Substitutions in a nanobody against a cyanobacterial putative transcriptional regulator

Target sequence: MGSSSRITAGVKKTLSLKQPQVGYLIRELRQLAGLTQEQFALRLGVAYATINRWENARVQPSSLALQQIRAVIDELGESPSPQLREGSRNLLLSYLEIQD

Starting nanobody: QVQLVETGGGLVQTGGSLRLSCKASGRTSSLKSMGWFRQAPGKERDFVAKIFVLLGIATYADSVKGRFTISRDNASNMVYLLMNNLKPEDTAVYYCAAGRKLLGPDTSEDLFDYWGQGTQVTVSS

This is the structural model for those sequences.
Amino acid sequence: MGSSSRITAGVKKTLSLKQPQVGYLIRELRQLAGLTQEQFALRLGVAYATINRWENARVQPSSLALQQIRAVIDELGESPSPQLREGSRNLLLSYLEIQD
Amino acid sequence: QVQLVETGGGLVQTGGSLRLSCKASGRTSSLKSMGWFRQAPGKERDFVAKIFVLLGIATYADSVKGRFTISRDNASNMVYLLMNNLKPEDTAVYYCAAGRKLLGPDTSEDLFDYWGQGTQVTVSS
């Protein structure tokens, strides 16, 4: 039996990214998921205008919103698609290394 | 607590189609994944399909890929299993399951927290 059955991400669980970097992350994440801004808004339960403002650096997402964004990253990271797993990992590395 | 109720089971001929439904109720906001398992007489319960609740990313057992489709309706907390091109070996009790953690490629039933009571699917030759 493989000993490490629990996969623990080596990445920070709570996002603390600020604009404009958080807007860039959100846009790239949405595009990786293959969604329009309207589709992404529906999935997150927010208004279309909210996604647009986040991506264009007009509004800083709340801490609750950042938890939702992190949940999207987490779901992509657990996808059966290698492309989605690697893409989400690369986004985390790009934006978390900026924080360091 | 979360309650899961399956519907849509029945008798169908080989090559036919059936759609199972699962309604989740209770404290459903904590759920991260939902899925389907099945148990044929005298066998262990086997993974069929799972779906992540936020983006709808799906994982399937090899034996059902291309024939079964899992989907979710966010507004109604419903999860569906559309089963096409059914075969006698698909005969089983089908169970809806839900978990509070993302499970990645891990499909062990021990990682799902909540279970329905099952619905019988019988595929006749």

The target was a putative transcriptional regulator from Cyanobacteriota, possibly just one domain of it. The site was mostly helical, with Leu44, Ala71, Val72 and Leu76 offering nonpolar surface beside the acidic Asp74, Glu75 and Glu78 and a loop carrying Ser79 and Pro80. The starting nanobody met it with Phe52, Leu54, Leu55 and Ile57 of CDR2 and Leu102 and Gly104 of CDR3. Numbering is sequential along each chain and follows no antibody scheme.

All structures and binding outcomes here were computed, and none was measured. A script chose the substitutions, always in the nanobody, and each round was compared with the current lead, meaning the best design up to that point.

Round 1 put asparagine in place of Phe52 and lysine in place of Gly104, and predicted binding was much weaker. Phe52 had rested against the target's Glu75 and Glu78, while the backbone of Gly104 had hydrogen-bonded to Glu78. The variant could not be placed reliably on the target. Losing a broad ring or crowding a glycine position could each have been responsible.

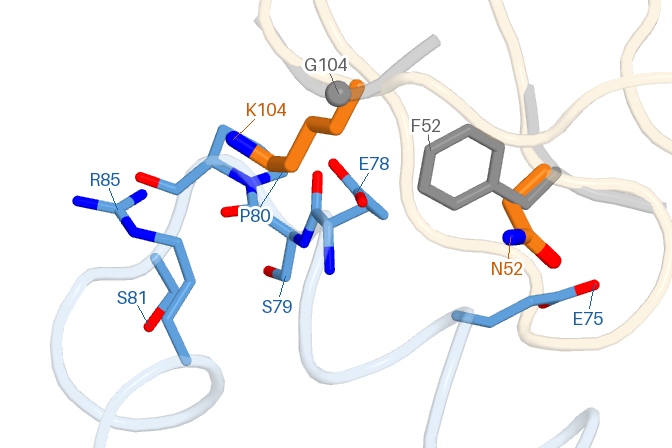
Asparagine in place of Phe52 and lysine in place of Gly104, overlaid on the earlier pose near Glu75 and Glu78, with old side chains gray, new ones orange and target residues blue. In every panel, a dashed line is a polar contact in that particular model; the description keeps to bonds found in a majority of the models.

Round 2, with arginine in place of Lys101 and serine in place of Asp106, was predicted to boost binding. Neither position touched the target consistently before or after, so the contacts did not explain the gain. Removing a negative charge may have suited an acidic site, but neither substitution was tested alone. Both were carried forward.

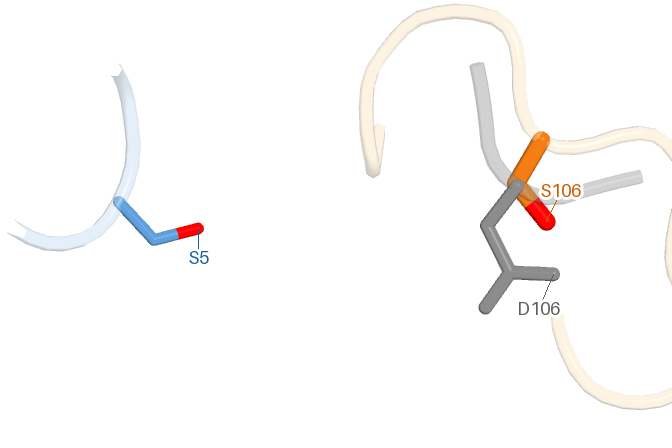
Serine in place of Asp106, with the target's Ser5.

In round 3, serine in place of Leu103 was expected to enhance affinity. Both side chains only grazed the target's Glu78, but the nanobody's Leu54 recovered a contact with the target's Leu44 that the starting design had also made. A leucine with little to bury itself against was probably dispensable, and a small polar residue may have let the loops settle better. Ser103 joined the current lead.

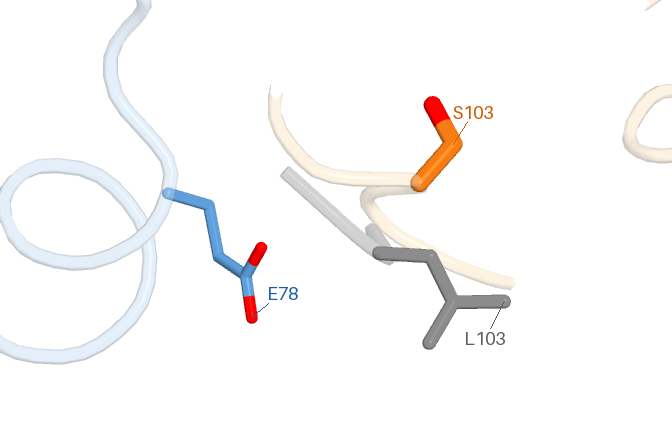
Serine in place of Leu103, beside the target's Glu78.

Round 4 combined glycine in place of Phe52 with tyrosine in place of Leu102, and the variant was predicted to bind far more weakly. Gly52 hardly reached the target's Glu75 and no longer met Glu78. Tyr102 kept the leucine's contacts with Asp74, Glu75 and Glu78 and added Ala71. The nanobody's Lys50 formed a salt bridge with Glu78, and its Gly56 and Ile57 made backbone hydrogen bonds to Glu75. However, Leu54 came off the target's Leu44 and Ile57 came off Pro80, suggesting that the new polar contacts came at the expense of nonpolar fit.

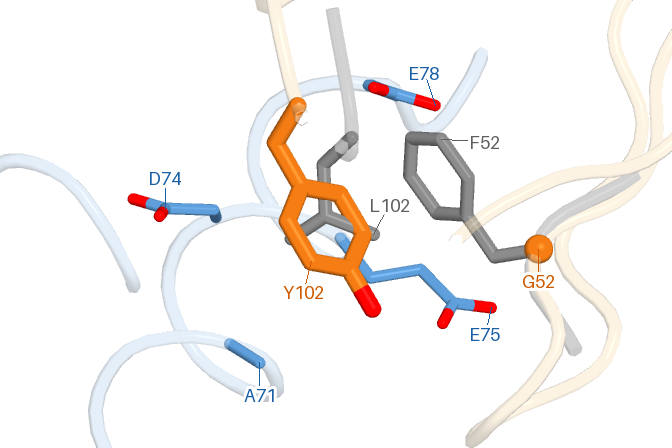
Tyrosine in place of Leu102 and glycine in place of Phe52, with the old binder overlaid on the new pose near the target's Ala71, Asp74, Glu75 and Glu78.

Asparagine in place of Leu55, in round 5, was predicted to weaken binding sharply. The leucine had nestled against the target's Val72 and Leu76 while its backbone hydrogen-bonded to Glu75. With asparagine, no dependable binding pose emerged. The two side chains are similar in size, so the likely problem was polarity: an amide pressed onto hydrocarbon gives up water and finds no hydrogen-bond partner in return.

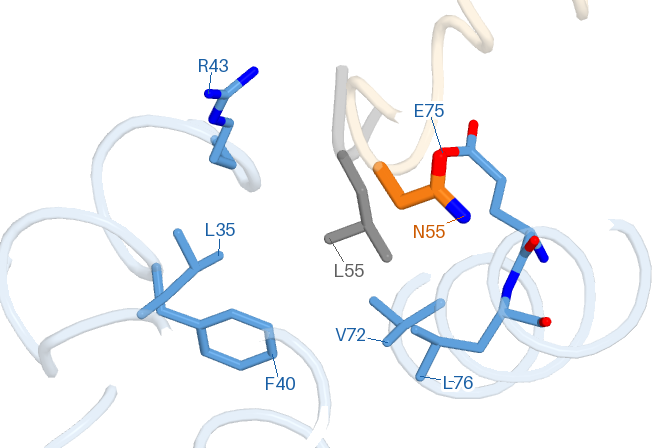
Asparagine in place of Leu55, overlaid on the earlier pose among the target's Leu35, Phe40, Val72 and Leu76.

Round 6 introduced glutamine in place of Leu54 and lysine in place of Leu102, and predicted binding fell steeply. Leu54 had covered the target's Leu44, Ala71 and Val72, and Leu102 had lain along Asp74, Glu75 and Glu78. The variant's position on the target was uncertain. Both loops had traded a hydrophobic contact residue for a polar one, so the blame could not be divided.

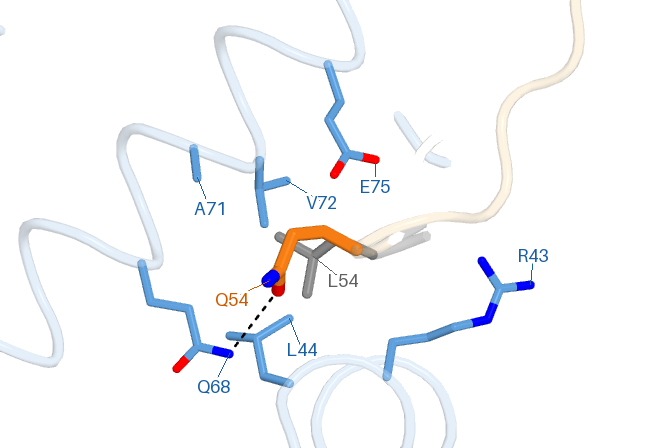
Glutamine in place of Leu54, near the target's Leu44, Ala71, Val72 and Glu75.

In round 7, leucine in place of Ala58 was expected to reduce affinity. Each only brushed the target's Pro80, so the extra bulk bought no packing. The contacts gave no clear reason for the loss.

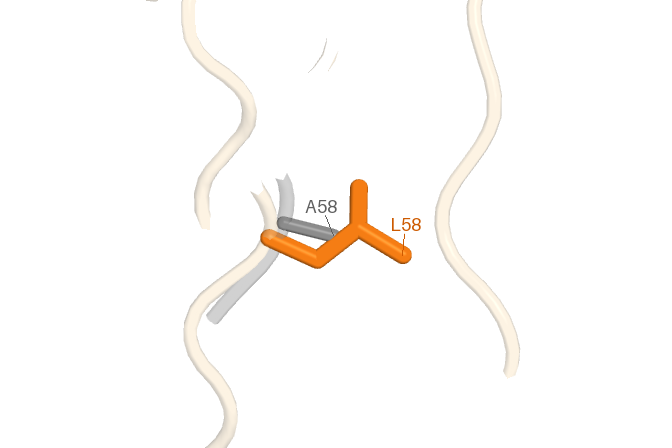
Leucine in place of Ala58, with no target residue close enough to be drawn.

Round 8 placed isoleucine at Leu54 and arginine at Ile57, and was predicted to diminish binding greatly. Leu54 had occupied the nonpolar patch around the target's Val72, and Ile57 had spanned Glu75, Leu76, Ser79 and Pro80. No convincing pose was found afterwards. Arginine was the more drastic change, bringing a long charged group to a partly hydrophobic surface, but this round could not separate the two.

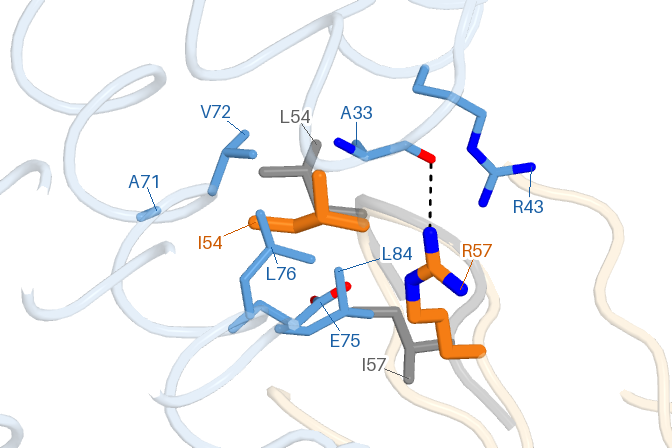
Isoleucine in place of Leu54 and arginine in place of Ile57, near the target's Ala71, Val72, Glu75 and Leu76.

With glycine in place of Phe52 and phenylalanine in place of Ser103, round 9 gave much weaker predicted binding. Phe103 reached the target's Val11 and Asp74, which the serine had not, while Gly52 was left just skimming Glu75. The rest rearranged as in round 4, with the same new salt bridge and backbone hydrogen bonds and the same loss of packing on the target's Leu44 and Pro80. That repetition pointed to the shared glycine as the cause of the shift.

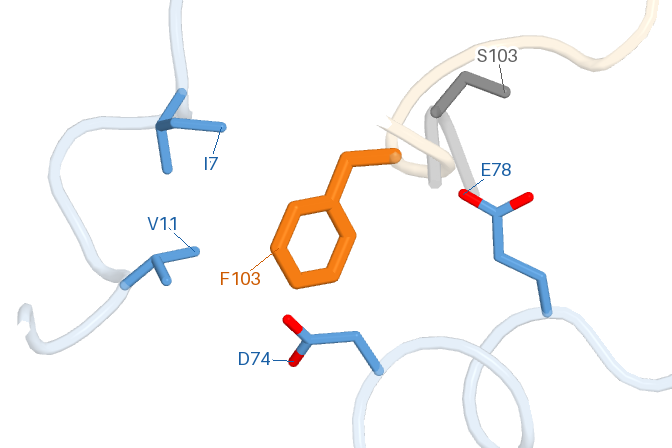
Phenylalanine in place of Ser103, with the old binder overlaid on the new pose near the target's Ile7, Val11, Asp74 and Glu78.

Round 10 tried tyrosine in place of Leu102 and arginine in place of Pro105, and was expected to reduce affinity substantially. Tyr102 gained the target's Ala71 but lost Glu78. Where the proline had scarcely touched Glu78, Arg105 made a backbone hydrogen bond to it, but also lay against the target's Arg85. The nanobody's Ile57 lost Pro80 as well. Repulsion between the arginines, a loop loosened by losing proline, or the bulkier tyrosine could all have contributed.

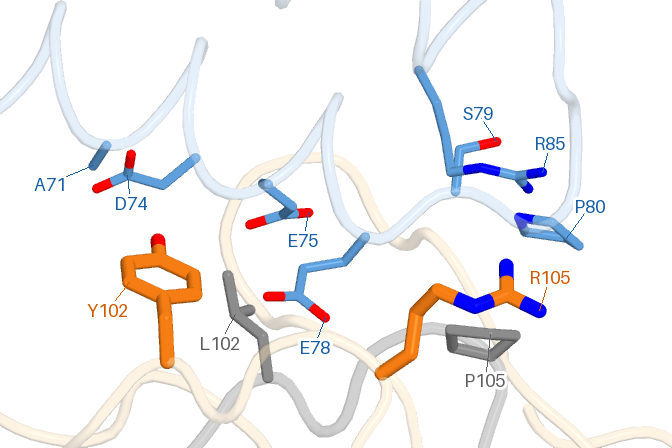
Tyrosine in place of Leu102 and arginine in place of Pro105, near the target's Ala71, Asp74, Glu78 and Arg85.

Round 11, with methionine in place of Leu54 and leucine in place of Gly56, was predicted to bind more weakly. Met54 kept the target's Val72 and the backbone hydrogen bond to Glu75, and now leaned on Glu75 too, but gave up Leu44 and Ala71. Leu56, like the glycine, made only glancing contact with Arg43 and Glu75. Next door, Ile57 lost its packing on Glu75, Leu76 and Ser79. One or both substitutions seemed to have disturbed how CDR2 sat.

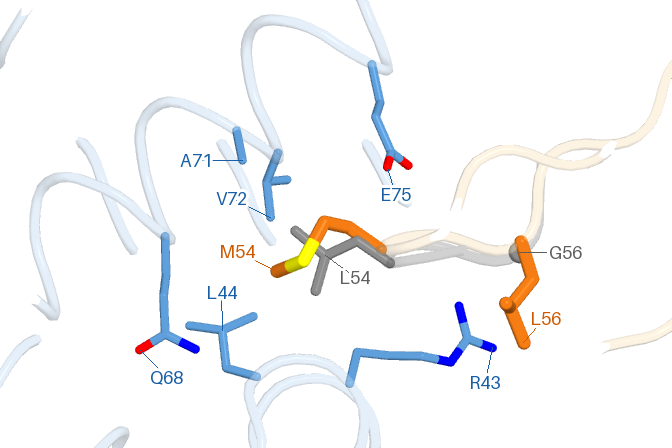
Methionine in place of Leu54 and leucine in place of Gly56, near the target's Arg43, Leu44, Ala71, Val72 and Glu75.

In round 12, valine in place of Phe52 and phenylalanine in place of Leu102 were predicted to weaken binding markedly. Val52 still touched the target's Glu75 and Glu78, and Phe102 added Ala71 to the leucine's contacts. Glu78 gained a salt bridge from the nanobody's Lys50 and a backbone hydrogen bond from Ser103. Yet Leu54 slid from the target's Leu44 and Val72 onto Glu75, which Ile57 left. Keeping both positions hydrophobic was not enough, suggesting that shape mattered too.

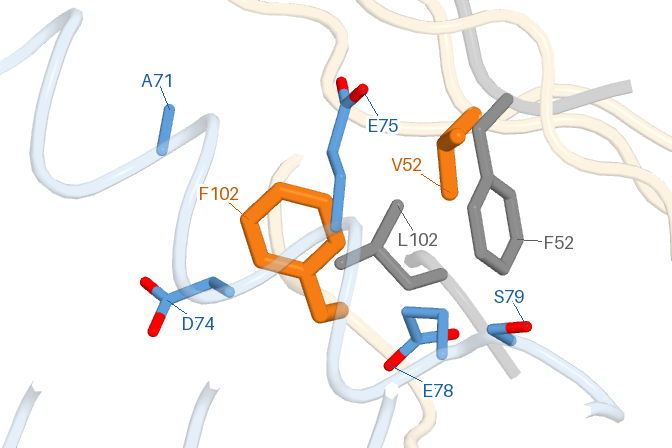
Phenylalanine in place of Leu102 and valine in place of Phe52, near the target's Ala71, Asp74, Glu75 and Glu78.

Round 13 used tyrosine in place of Phe52 and asparagine in place of Gly104, and predicted binding was far weaker. Tyr52 kept the ring's contacts and hydrogen-bonded to the target's Glu78. Asn104 retained its backbone bond to Glu78 and also packed against it. Meanwhile Leu54 exchanged the target's Leu44 for Glu75, and Ile57 lost Glu75 and Pro80. Either substitution may have drawn the nanobody toward Glu78 at the cost of CDR2's fit.

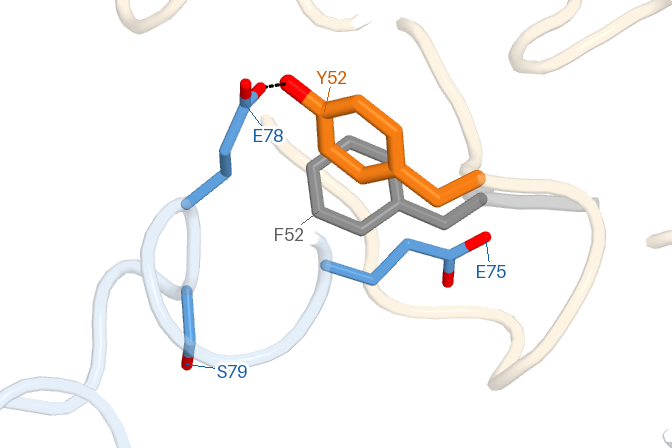
Tyrosine in place of Phe52, with the target's Glu75, Glu78 and Ser79.

Round 14 paired isoleucine in place of Leu54 with glutamate in place of Thr107, and was predicted to strengthen binding. Ile54 kept the target's Ala71 and the backbone hydrogen bond to Glu75, and packed on Glu75 instead of Leu44 and Val72. Position 107 had no lasting target contact either way. These contacts did not explain the gain or show which substitution earned it, and both entered the current lead. Since isoleucine was acceptable here, Arg57 became the likelier culprit in round 8.

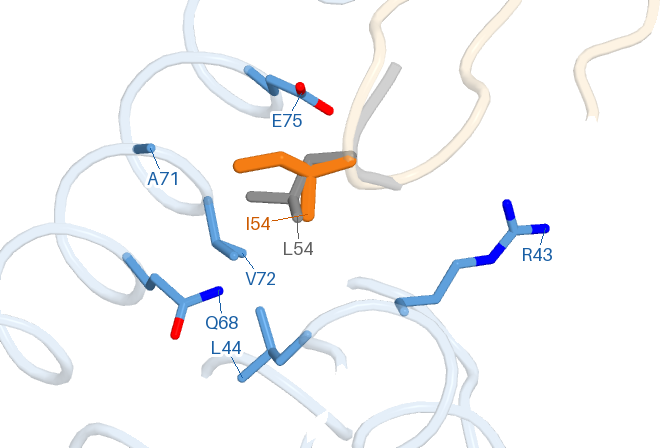
Isoleucine in place of Leu54, near the target's Leu44, Ala71, Val72 and Glu75.

Round 15 tested glycine in place of Phe52 by itself, and it was predicted to diminish binding severely. The ring's packing on the target's Glu75 and Glu78 shrank to a faint touch on Glu75. The nanobody's Lys50 again paired with Glu78, and Gly56 made a backbone hydrogen bond to Glu75 while Val53 lost one. Ile54 moved from Glu75 to Val72. The ring probably both covered the glutamates' hydrocarbon stems and held CDR2 in position, and the salt bridge did not make up for it.

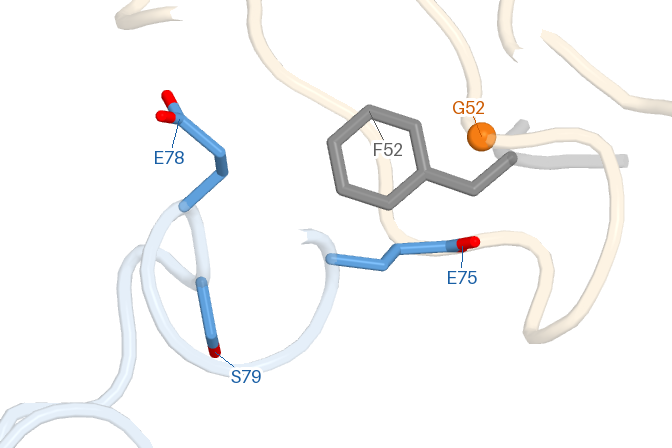
Glycine in place of Phe52, with the target's Glu75, Glu78 and Ser79.

In round 16, lysine in place of Leu102 was predicted to make binding much weaker. Lys102 packed on the target's Asp74 and formed a salt bridge with it, but abandoned Glu75 and Glu78. Ile54 picked up the target's Val72 and the nanobody's Thr59 reached Pro80, without rescuing the result. Leucine's compact fit across the acidic side chains was apparently worth more than a charge pair, which has to compete with water.

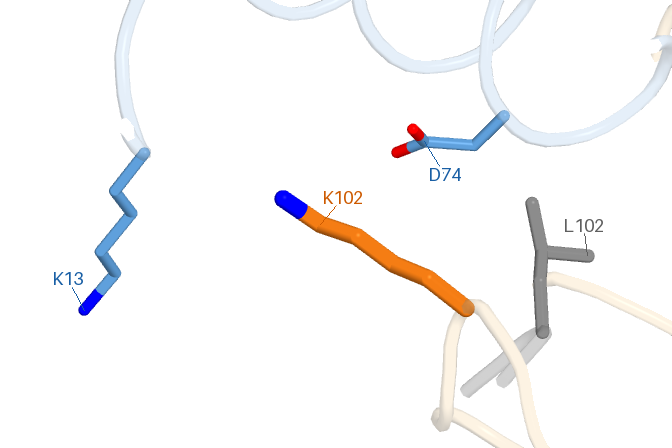
Lysine in place of Leu102, with the old binder overlaid on the new pose near the target's Lys13 and Asp74.

The best design overall came from round 14 and carried Ile54, Arg101, Ser103, Ser106 and Glu107. It was predicted to bind far more tightly than the starting nanobody, with a confidently modelled interface.

Final nanobody: QVQLVETGGGLVQTGGSLRLSCKASGRTSSLKSMGWFRQAPGKERDFVAKIFVILGIATYADSVKGRFTISRDNASNMVYLLMNNLKPEDTAVYYCAAGRRLSGPSESEDLFDYWGQGTQVTVSS

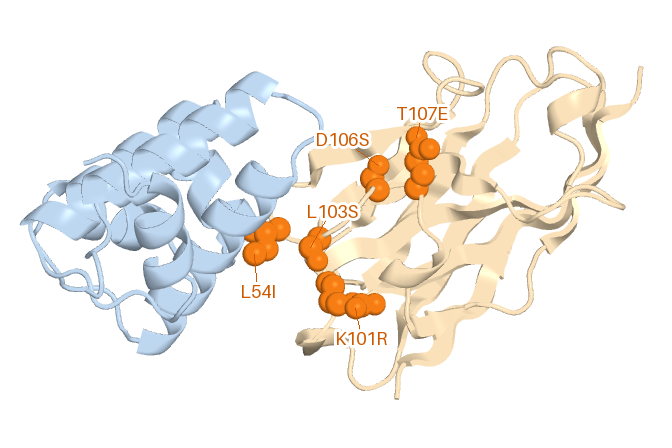
The whole final complex, with the target pale blue, the nanobody pale orange and the side chains that differ from the start as orange spheres.

For this target, the predictions favored close hydrophobic packing, even over its acidic residues. They favored phenylalanine at nanobody position 52 against the target's Glu75 and Glu78, leucine at 55 against Val72 and Leu76, and leucine at 102 across Asp74, Glu75 and Glu78. Single substitutions supported each of these. On less direct evidence, they favored isoleucine or leucine at 54 beside the target's Ala71, and isoleucine at 57 reaching Leu76, Ser79 and Pro80. The backbones of positions 53 to 55 completed the interface by hydrogen-bonding to Glu75.

At the edges, the predictions preferred small residues, serine over leucine at 103 and alanine over leucine at 58. The things to avoid were removing the ring at 52, putting a polar side chain at 55, and trading packing for a salt bridge with the target's Asp74 or Glu78. Aromatic rings at 102, replacements for Gly56 or Gly104, and an arginine near the target's Arg85 also appeared only in variants with weaker predicted binding, though always alongside another substitution.